Side-chain replacements in a minibinder against a Holdemania GNAT-family acetyltransferase

The target was a GNAT-family acetyltransferase from Holdemania.

Target sequence: MKMETDRIRLRPWDRKDLEDLYAFAKNPAVGPQAGWRPHQSKEESSQILSRMITTPDAFAVVLKSTMRVTGMISAGIDTSRRNLAAKTIGCALDEAYWNQGIMTEAVGLMIRHLFDDPGTELIAMDHFVDNWGSRRVIEKNGFHYEGTIRQKVRLYTGEVKDCRCYSLTRAEFEMRNASS

Starting binder sequence: SSEKDKKAQKLAKQIIPLLELYLKTSTGERDLARKSIKELKKLEKGDKSVEDKVFALVANFTSKAPASNDIVIDVYILFQELFPESFFMLMAR

Here is the predicted structure of the unmutated complex.
């Protein structure tokens, strides 16, 4: 399956991506909204990059007009569910590229990638209640709102965050693709 | 450092018996589980890159093994607990 739209490509991380990763990951506007501390050095980014390179469903979000990395998107197991093959998507985007629909496209690509595995039954996403950008991304991808979990996450700062939680079933995904 | 090596060794020690149980109870990705056990047991020899190697093995296993399997989920939870910095890219974690 192709992992690209007209303007972005999702691809595995590469060692050459270090400068682009550090540039957005050090920005305090970015990581905390996704639950992580801004990277404090290029050496920290280099270690994280090495791990992302070896993580099968961790991708760089590349803007095709510049071939620069503008964000990250990854998938893992949704551990809030049992006896159901559920995946969760996490993502972050360089502040300079917010509000342009880029992450909405990236999430759409990841959804198709994950459901290309016939064993995947459900995809989950959540966001901190005050993260309106992520809310719009999730809603535009047609996720079903499930509720708000109060005090779901304690951040590295000690702050406790409520999360709005969503899911998209395989049946819902297949109904949309049958209509297009 | 010594603390990162301790976390990797702790993960290996906790995961090996879970993967052995997986082999007794599950049908998916059995060759991958056997390979993962073999490689995790080798890492007790104090290899300099133990942390990165353990990370790669567990990431590969949990990515490919059936996500519905309770043992796979338990392995993934331990993975997240011991390598939390590698998972803080997930939205709203």
């Amino acid at each position: 399956m192709k992992m690209e739209t007209d303007r972005i490509r999702l691809r595995p991380w590469d060692r050459k991506d270090l400068e682009d990763l550090y540039a957005f990951a050090k920005n305090p506007a970015v990581g905390p909204q996704a639950g992580w501390r801004p990277h404090q050095s290029k050496e920290e980014s280099s270690q994280i990059l090495s791990r992302m390179i070896t993580t099968p469903d961790a991708f760089a979000v590349v803007l095709k007009s510049t071939m620069r990395v503008t964000g990250m998107i990854s998938a893992g197991i949704d551990t809030s569910r049992r006896n159901l093959a559920a995946k969760t998507i996490g993502c972050a985007l360089d502040e300079a590229y917010w509000n342009q629909g880029i992450m909405t496209e990236a999430v759409g690509l990841m959804i198709r990638h994950l459901f290309d595995d016939p064993g995947t039954e459900l995809i989950a996403m959540d966001h901190f209640v005050d993260n309106w950008g992520s809310r719009r991304v999730i809603e535009k991808n047609g996720f079903h709102y499930e509720g708000t979990i109060r005090q779901k996450v304690r951040l590295y700062t000690g702050e406790v965050k409520d999360c709005r939680c969503y899911s998209l079933t395989r049946a819902e995904f297949e109904m949309r693709n049958a209509s297009s | 450092s010594s603390e990162k090596d301790k976390k990797a060794q702790k993960l290996a020690k906790q995961i090996i018996p879970l993967l052995e149980l997986y082999l007794k109870t599950s049908t998916g990705e059995r060759d991958l589980a056997r390979k993962s056990i073999k490689e995790l047991k080798k890492l007790e020899k104090g290899d300099k890159s133990v942390e990165d190697k353990v990370f790669a093995l567990v990431a590969n296993f949990t990515s490919k093994a059936p996500a519905s399997n309770d043992i796979v989920i338990d392995v993934y939870i331990l993975f997240q607990e011991l390598f939390p910095e590698s998972f803080f890219m997930l939205m709203a974690r």

Nothing was measured in a laboratory; every structure and every outcome came from computational prediction.

The first candidate made two replacements, F55L and R93G, in the starting binder, which served as the template until a better design took its place. F55, in helix 3, lay against target R51, while the C-terminal R93 had no stable partner. Predicted binding was about the same, and the template was kept. L55 still met R51, and G93 formed backbone hydrogen bonds with target C91, N131 and S134, gains possibly offset by the loss of binder S86's hydrogen bond to R51.

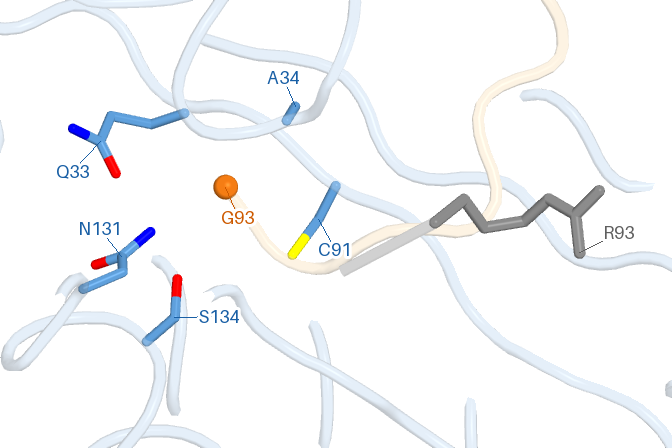
R93G near target C91, N131 and S134, with the old binder laid onto the new pose, the old side chain gray, the new residue orange and target residues blue. Here and below, any dashes link polar atoms that lie close in one sampled model; a bond that most other predictions lack is treated as absent in the text.

E85R reversed the charge of a helix 5 residue that formed a salt bridge with target R51. This candidate was predicted to bind better and became the template. R85 found no lasting partner, but the binder shifted, so that its D52 paired with R51 and its F87 reached target M52 and S74. The benefit probably came from this repositioning.

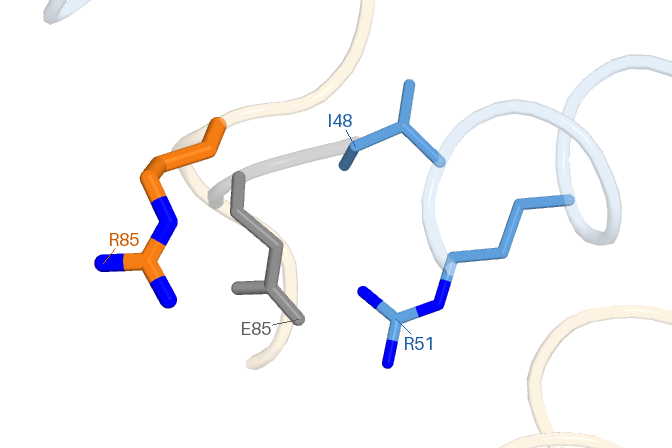
E85R with target I48 and R51.

A92G removed the methyl group from a residue in the binder's tail that rested on the target's own A92. Predicted binding hardly changed, and alanine was retained. The G92 backbone hydrogen-bonded to target C91 and S134, which may have just compensated for the lost packing and added flexibility.

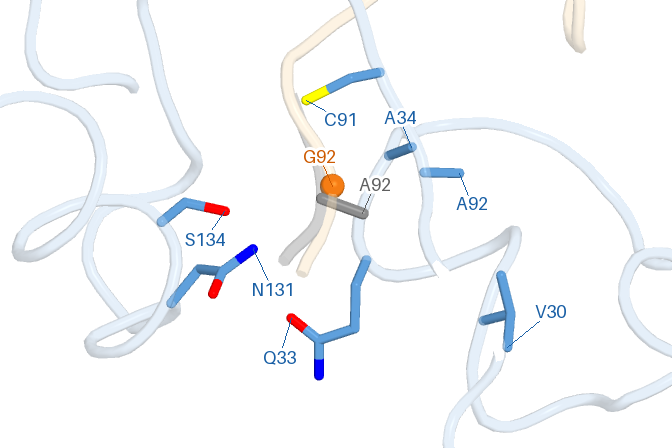
Binder A92G with target C91, A92 and S134.

M89I introduced a branched side chain in helix 5, where methionine only grazed target A34, I89 and G90. The candidate was predicted to bind worse and was set aside. The isoleucine packed against target A34 and W36, but binder F87 lost target S74. Branching close to the backbone may have suited this helical site less well than a flexible methionine.

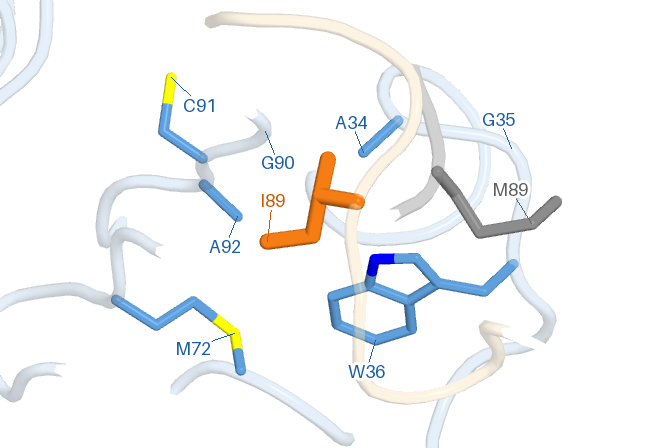
M89I with target A34, W36 and G90.

In the loop before helix 5, F83I replaced an aromatic ring that leaned on target R51. Binding was predicted to be similar, so the template stood. I83 made no consistent contact, but binder L82 gained a backbone hydrogen bond to R51, and binder P84 met target I48 and R51. These neighbours appeared to make up for the missing ring.

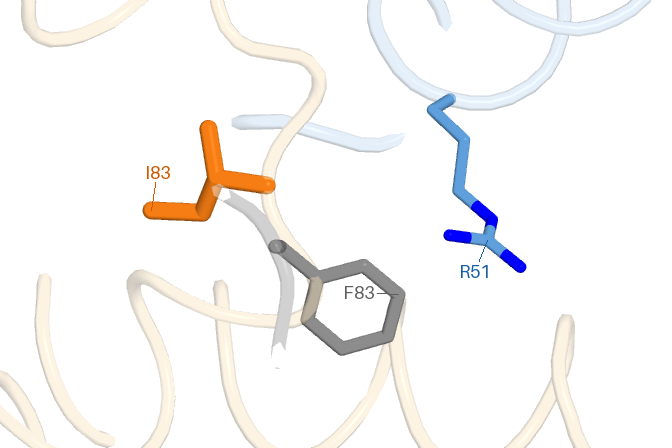
F83I beside target R51.

I73R placed a long, charged side chain in helix 4, where isoleucine packed against T79 and R82 of a target loop. Better binding was predicted, and the replacement joined E85R in the template. R73 preserved that packing and added hydrogen bonds to the backbone of target T79 and R81. Elsewhere, binder N60 engaged target T54 and P56, while binder D74 lost its salt bridge to R82. Loops often expose backbone carbonyls, and bonding to them plausibly outweighed the repulsion between R73 and R82.

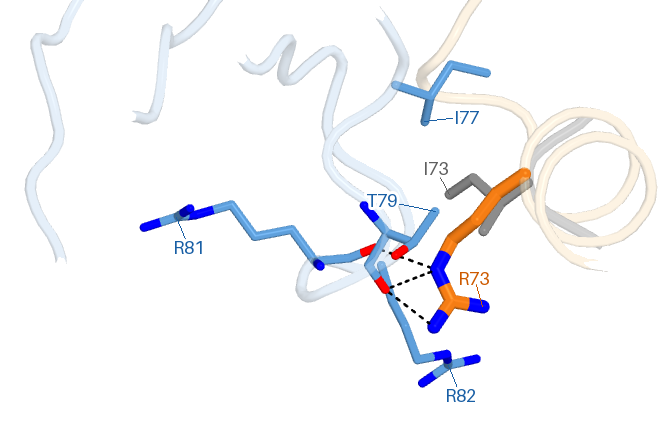
I73R with target T79, R81 and R82.

M91H altered a helix 5 methionine that contacted target M125, D126, H127, S134 and I138 and shared a backbone hydrogen bond with target C91. It was predicted to bind worse and was not adopted. H91 kept only the backbone bond, suggesting that a rigid, more polar ring could not follow the surface that methionine had covered.

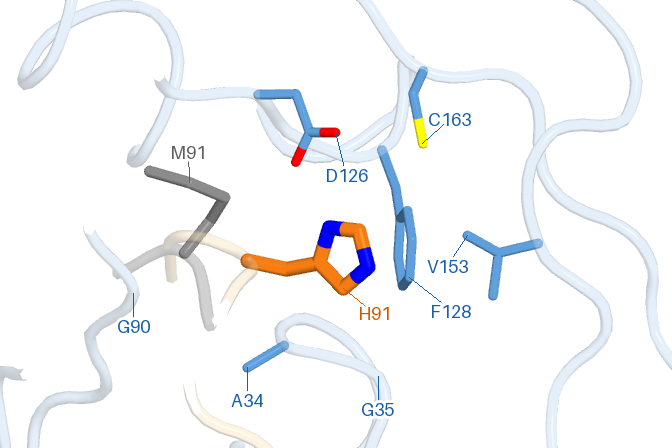
M91H with target G90, D126 and F128.

R85H exchanged an arginine that by now formed a salt bridge with target E44 and a hydrogen bond to the backbone of target R37, close to that residue's positive charge. The prediction was essentially unchanged, and arginine stayed. H85 merely brushed target I48, so the arginine's polar contacts seemed to bring little net benefit.

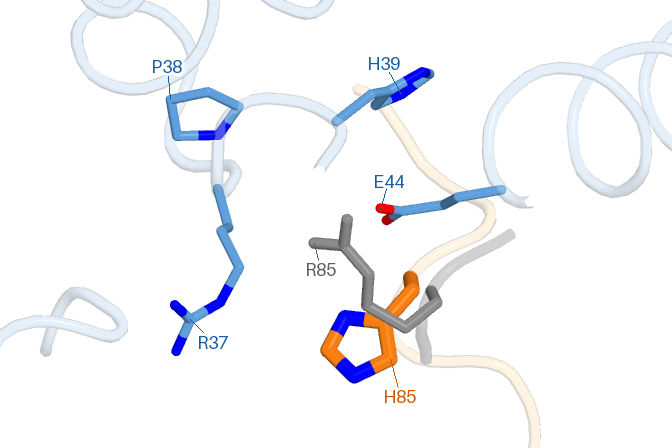
R85H with target R37, H39 and E44.

A56L and S63H together enlarged two small helix 3 residues, which sat against target T54 and P56, respectively. The pair was predicted to bind worse and was dropped. H63 still touched P56, but L56 scarcely reached T54, and binder N60 lost its contacts with both. The extra bulk may have held the helix away from the target, although the effect could not be assigned to either replacement.

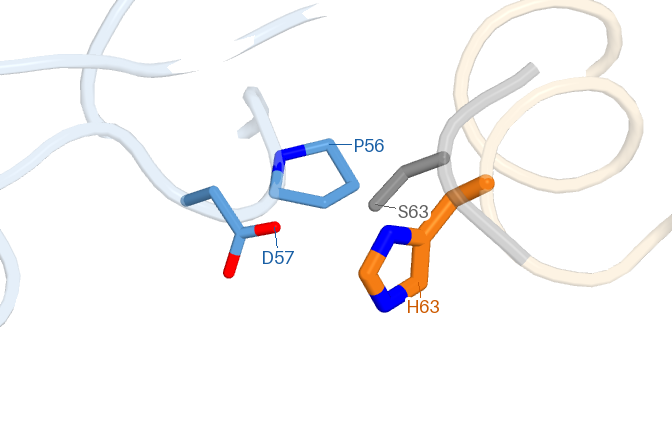
S63H with target P56 and D57.

L90Q put a polar side chain in helix 5, where leucine touched target A34 and made backbone hydrogen bonds with A34 and C91. The candidate was predicted to bind about as well as the template, which was retained. Q90 packed against target A34 and F128 and kept the bond to C91. In this pose, the position apparently did not require a hydrophobic residue.

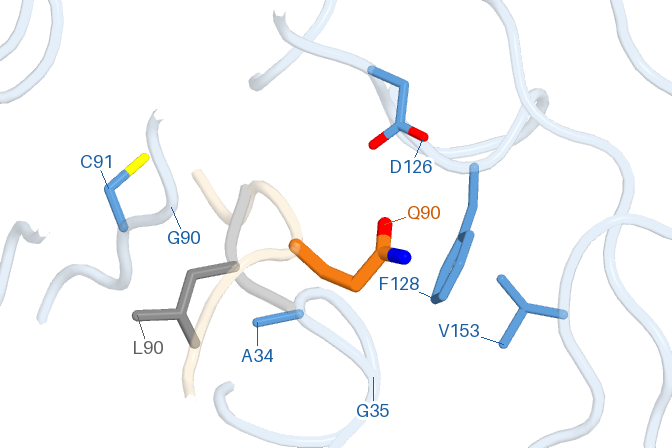
L90Q with target A34, C91 and F128.

The next candidate combined S63A in helix 3 with S86T in helix 5. S63 rested on target P56, and S86 both packed against and hydrogen-bonded to target R51. The candidate was predicted to bind better, and both replacements were carried forward. The new residues kept the same partners, but the pose moved: binder M89 gained target W36 and H39, binder L90 gained target M52, and binder M91 left target D126 and H127. Alanine favors helices and threonine adds a methyl group while retaining a hydroxyl, so either could have encouraged the new fit; neither was tested alone.

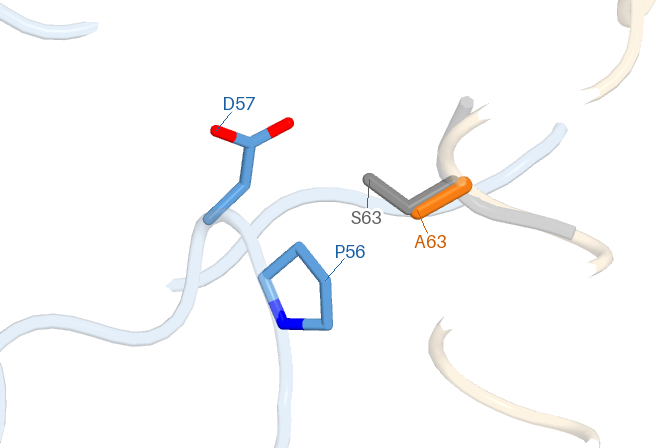
S63A with target P56 and D57.

F83W enlarged the binder's loop ring that lay on target R51. Predicted binding was far worse, and phenylalanine was kept. W83 still contacted R51, but the binder was displaced, its T86 losing the hydrogen bond to R51 and its M89 leaving target W36 and H39. Since the smaller isoleucine had been tolerated in an earlier template, excess size was the likely cause.

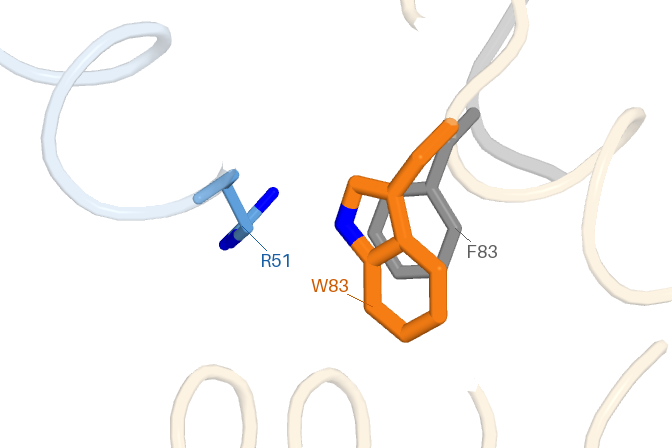
F83W beside target R51.

D70E lengthened an acidic helix 4 residue that packed and formed a salt bridge with target R82 and hydrogen-bonded to the backbone of target N83. No clear change in binding was predicted, and the template remained. E70 reproduced these interactions and also packed against N83, while binder R73 lost its packing on target T79. The target loop seemed to accept a carboxylate at either length.

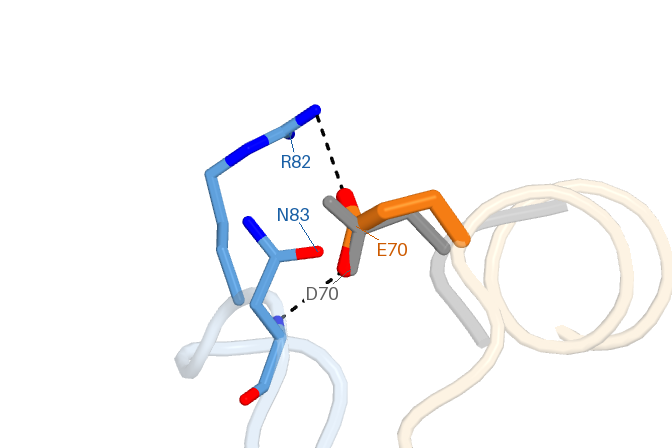
D70E with target R82 and N83.

L90S and R93E were made together near the binder's C terminus. L90 lay against target M52 and made a backbone hydrogen bond to target S74. R93 now had a salt bridge to target D126, packed on D126 and F128, and bonded through its backbone to target A34, N131 and S134. The candidate was predicted to bind worse and was discarded. In the shifted pose, both new residues only skimmed the target. Lost leucine packing, repulsion between E93 and D126, or both could have been responsible.

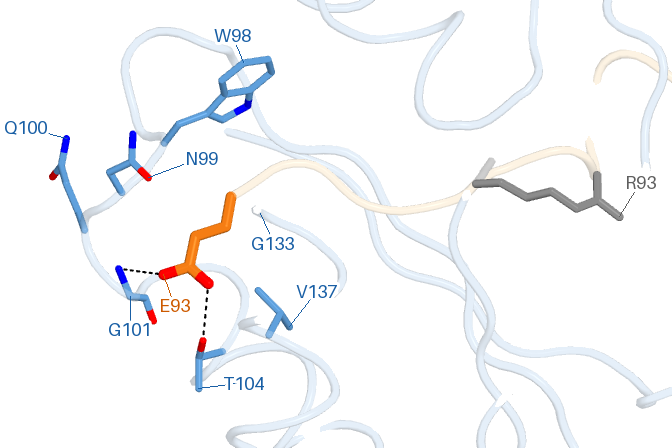
R93E with target W98, N99, Q100, G133 and V137, the old binder laid onto the new pose.

R73K preserved the positive charge of the helix 4 arginine, which bonded to the backbone of target T79 and R81 and lay against T79 and R82. Worse binding was predicted, so arginine was retained. K73 bonded to the backbone of target R81 and L84 and touched I77 and R81, while the pose shifted and binder A67 lost target I77. Charge alone thus seemed insufficient, and arginine's broad, planar set of hydrogen-bond donors probably matched this loop better.

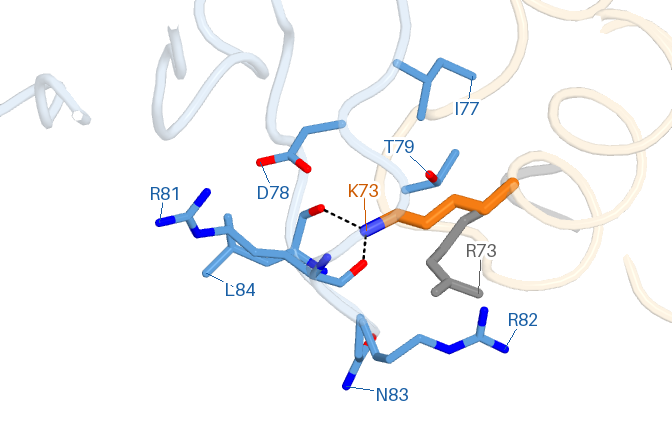
R73K with target I77, T79, R81, R82 and L84.

E51D shortened a helix 3 glutamate that formed a salt bridge with target R51. Predicted binding stayed level, and the replacement was not taken up. D51 hardly reached R51, suggesting that this bridge was dispensable, perhaps because binder D52 also paired with that arginine.

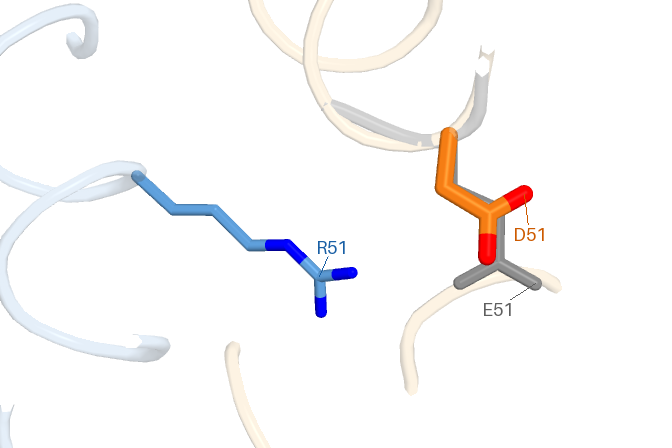
Binder E51D beside target R51.

R85Y put an aromatic ring in helix 5, in place of an arginine whose only notable neighbour in this template was the like-charged target R37. The candidate was predicted to bind worse, leaving the template in place. Y85 had no stable partner, and the binder moved, separating its T86 from target R51 and its M89 from target H39. Histidine had been tolerated earlier, so the larger ring may have been at fault, but its own contacts did not explain the result.

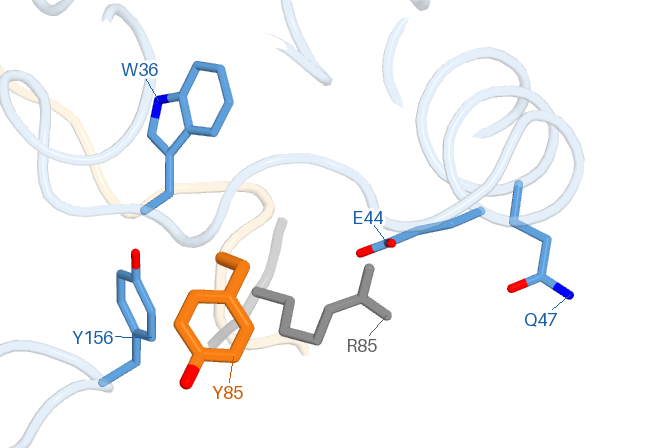
R85Y with target W36, E44, Q47 and Y156.

T62F and R93F added phenylalanines to helix 3 and the tail. T62 had only glancing contact with target I77, whereas R93 held its salt bridge to target D126, its packing on target F128 and its backbone bonds. This pair was predicted to bind far worse and was rejected. F62 remained marginal, and F93 moved to a largely hydrophobic target patch of C91, M125, S134, V137 and I138. Binder A67 lost I77, and binder T86 lost target R51. The new packing apparently could not repay these losses and that of the salt bridge, although the two replacements were not separated.

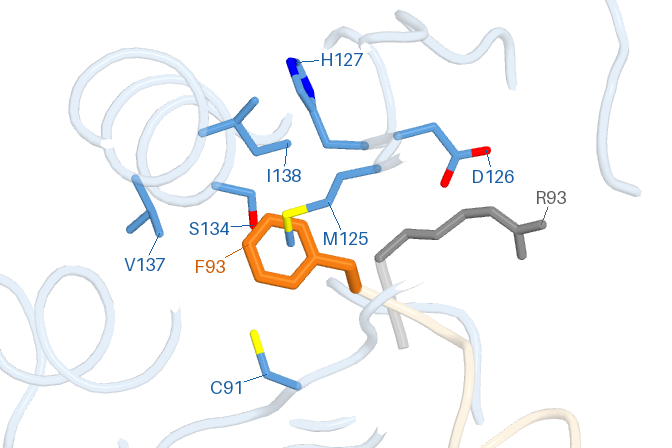
R93F with target M125, D126, V137 and I138.

The best design overall carried S63A, I73R, E85R and S86T. It was predicted to bind far better than the starting binder, and its interface was modelled with confidence.

Final binder sequence: SSEKDKKAQKLAKQIIPLLELYLKTSTGERDLARKSIKELKKLEKGDKSVEDKVFALVANFTAKAPASNDIVRDVYILFQELFPRTFFMLMAR

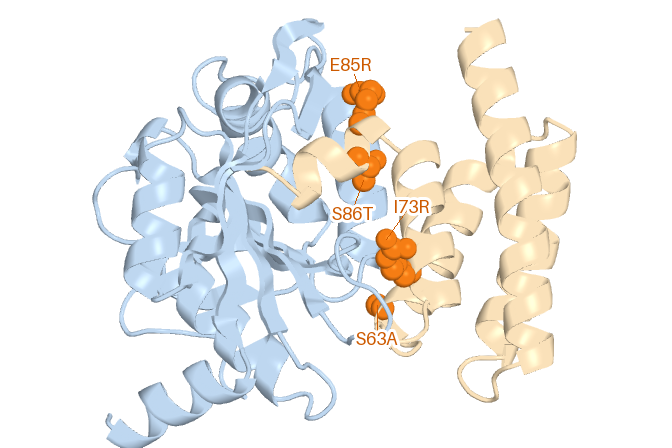
The final complex, with the target pale blue, the binder pale orange and side chains that differ from the start as orange spheres.

Taken together, the predictions favored a binder that engaged three parts of the target. At the target loop from T79 to N83, they preferred arginine at binder position 73 to isoleucine or lysine, probably for its backbone hydrogen bonds, and accepted either acidic residue at 70. Around target R51, T54 and P56, they favored small residues at binder positions 56 and 63, leaving N60 in contact, with A63 and T86 beneficial as a pair. Phenylalanine or isoleucine served at 83, and the salt bridge from binder E51 was dispensable. At the C-terminal end of the binder, methionine was preferred to isoleucine at 89 and to histidine at 91, and the best pose placed L90 on target M52 and R93 on target D126.

The predictions disfavored tryptophan at binder position 83, glutamate or tyrosine at 85, joint enlargement of 56 and 63, and the pairs that put glutamate or phenylalanine at 93. Many of the poorer candidates lost the hydrogen bond from binder position 86 to target R51, though some neutral ones did too, and its loss accompanied the gain from E85R. The predictions therefore favored side chains that suited the fit of the whole binder over those that simply added a local contact.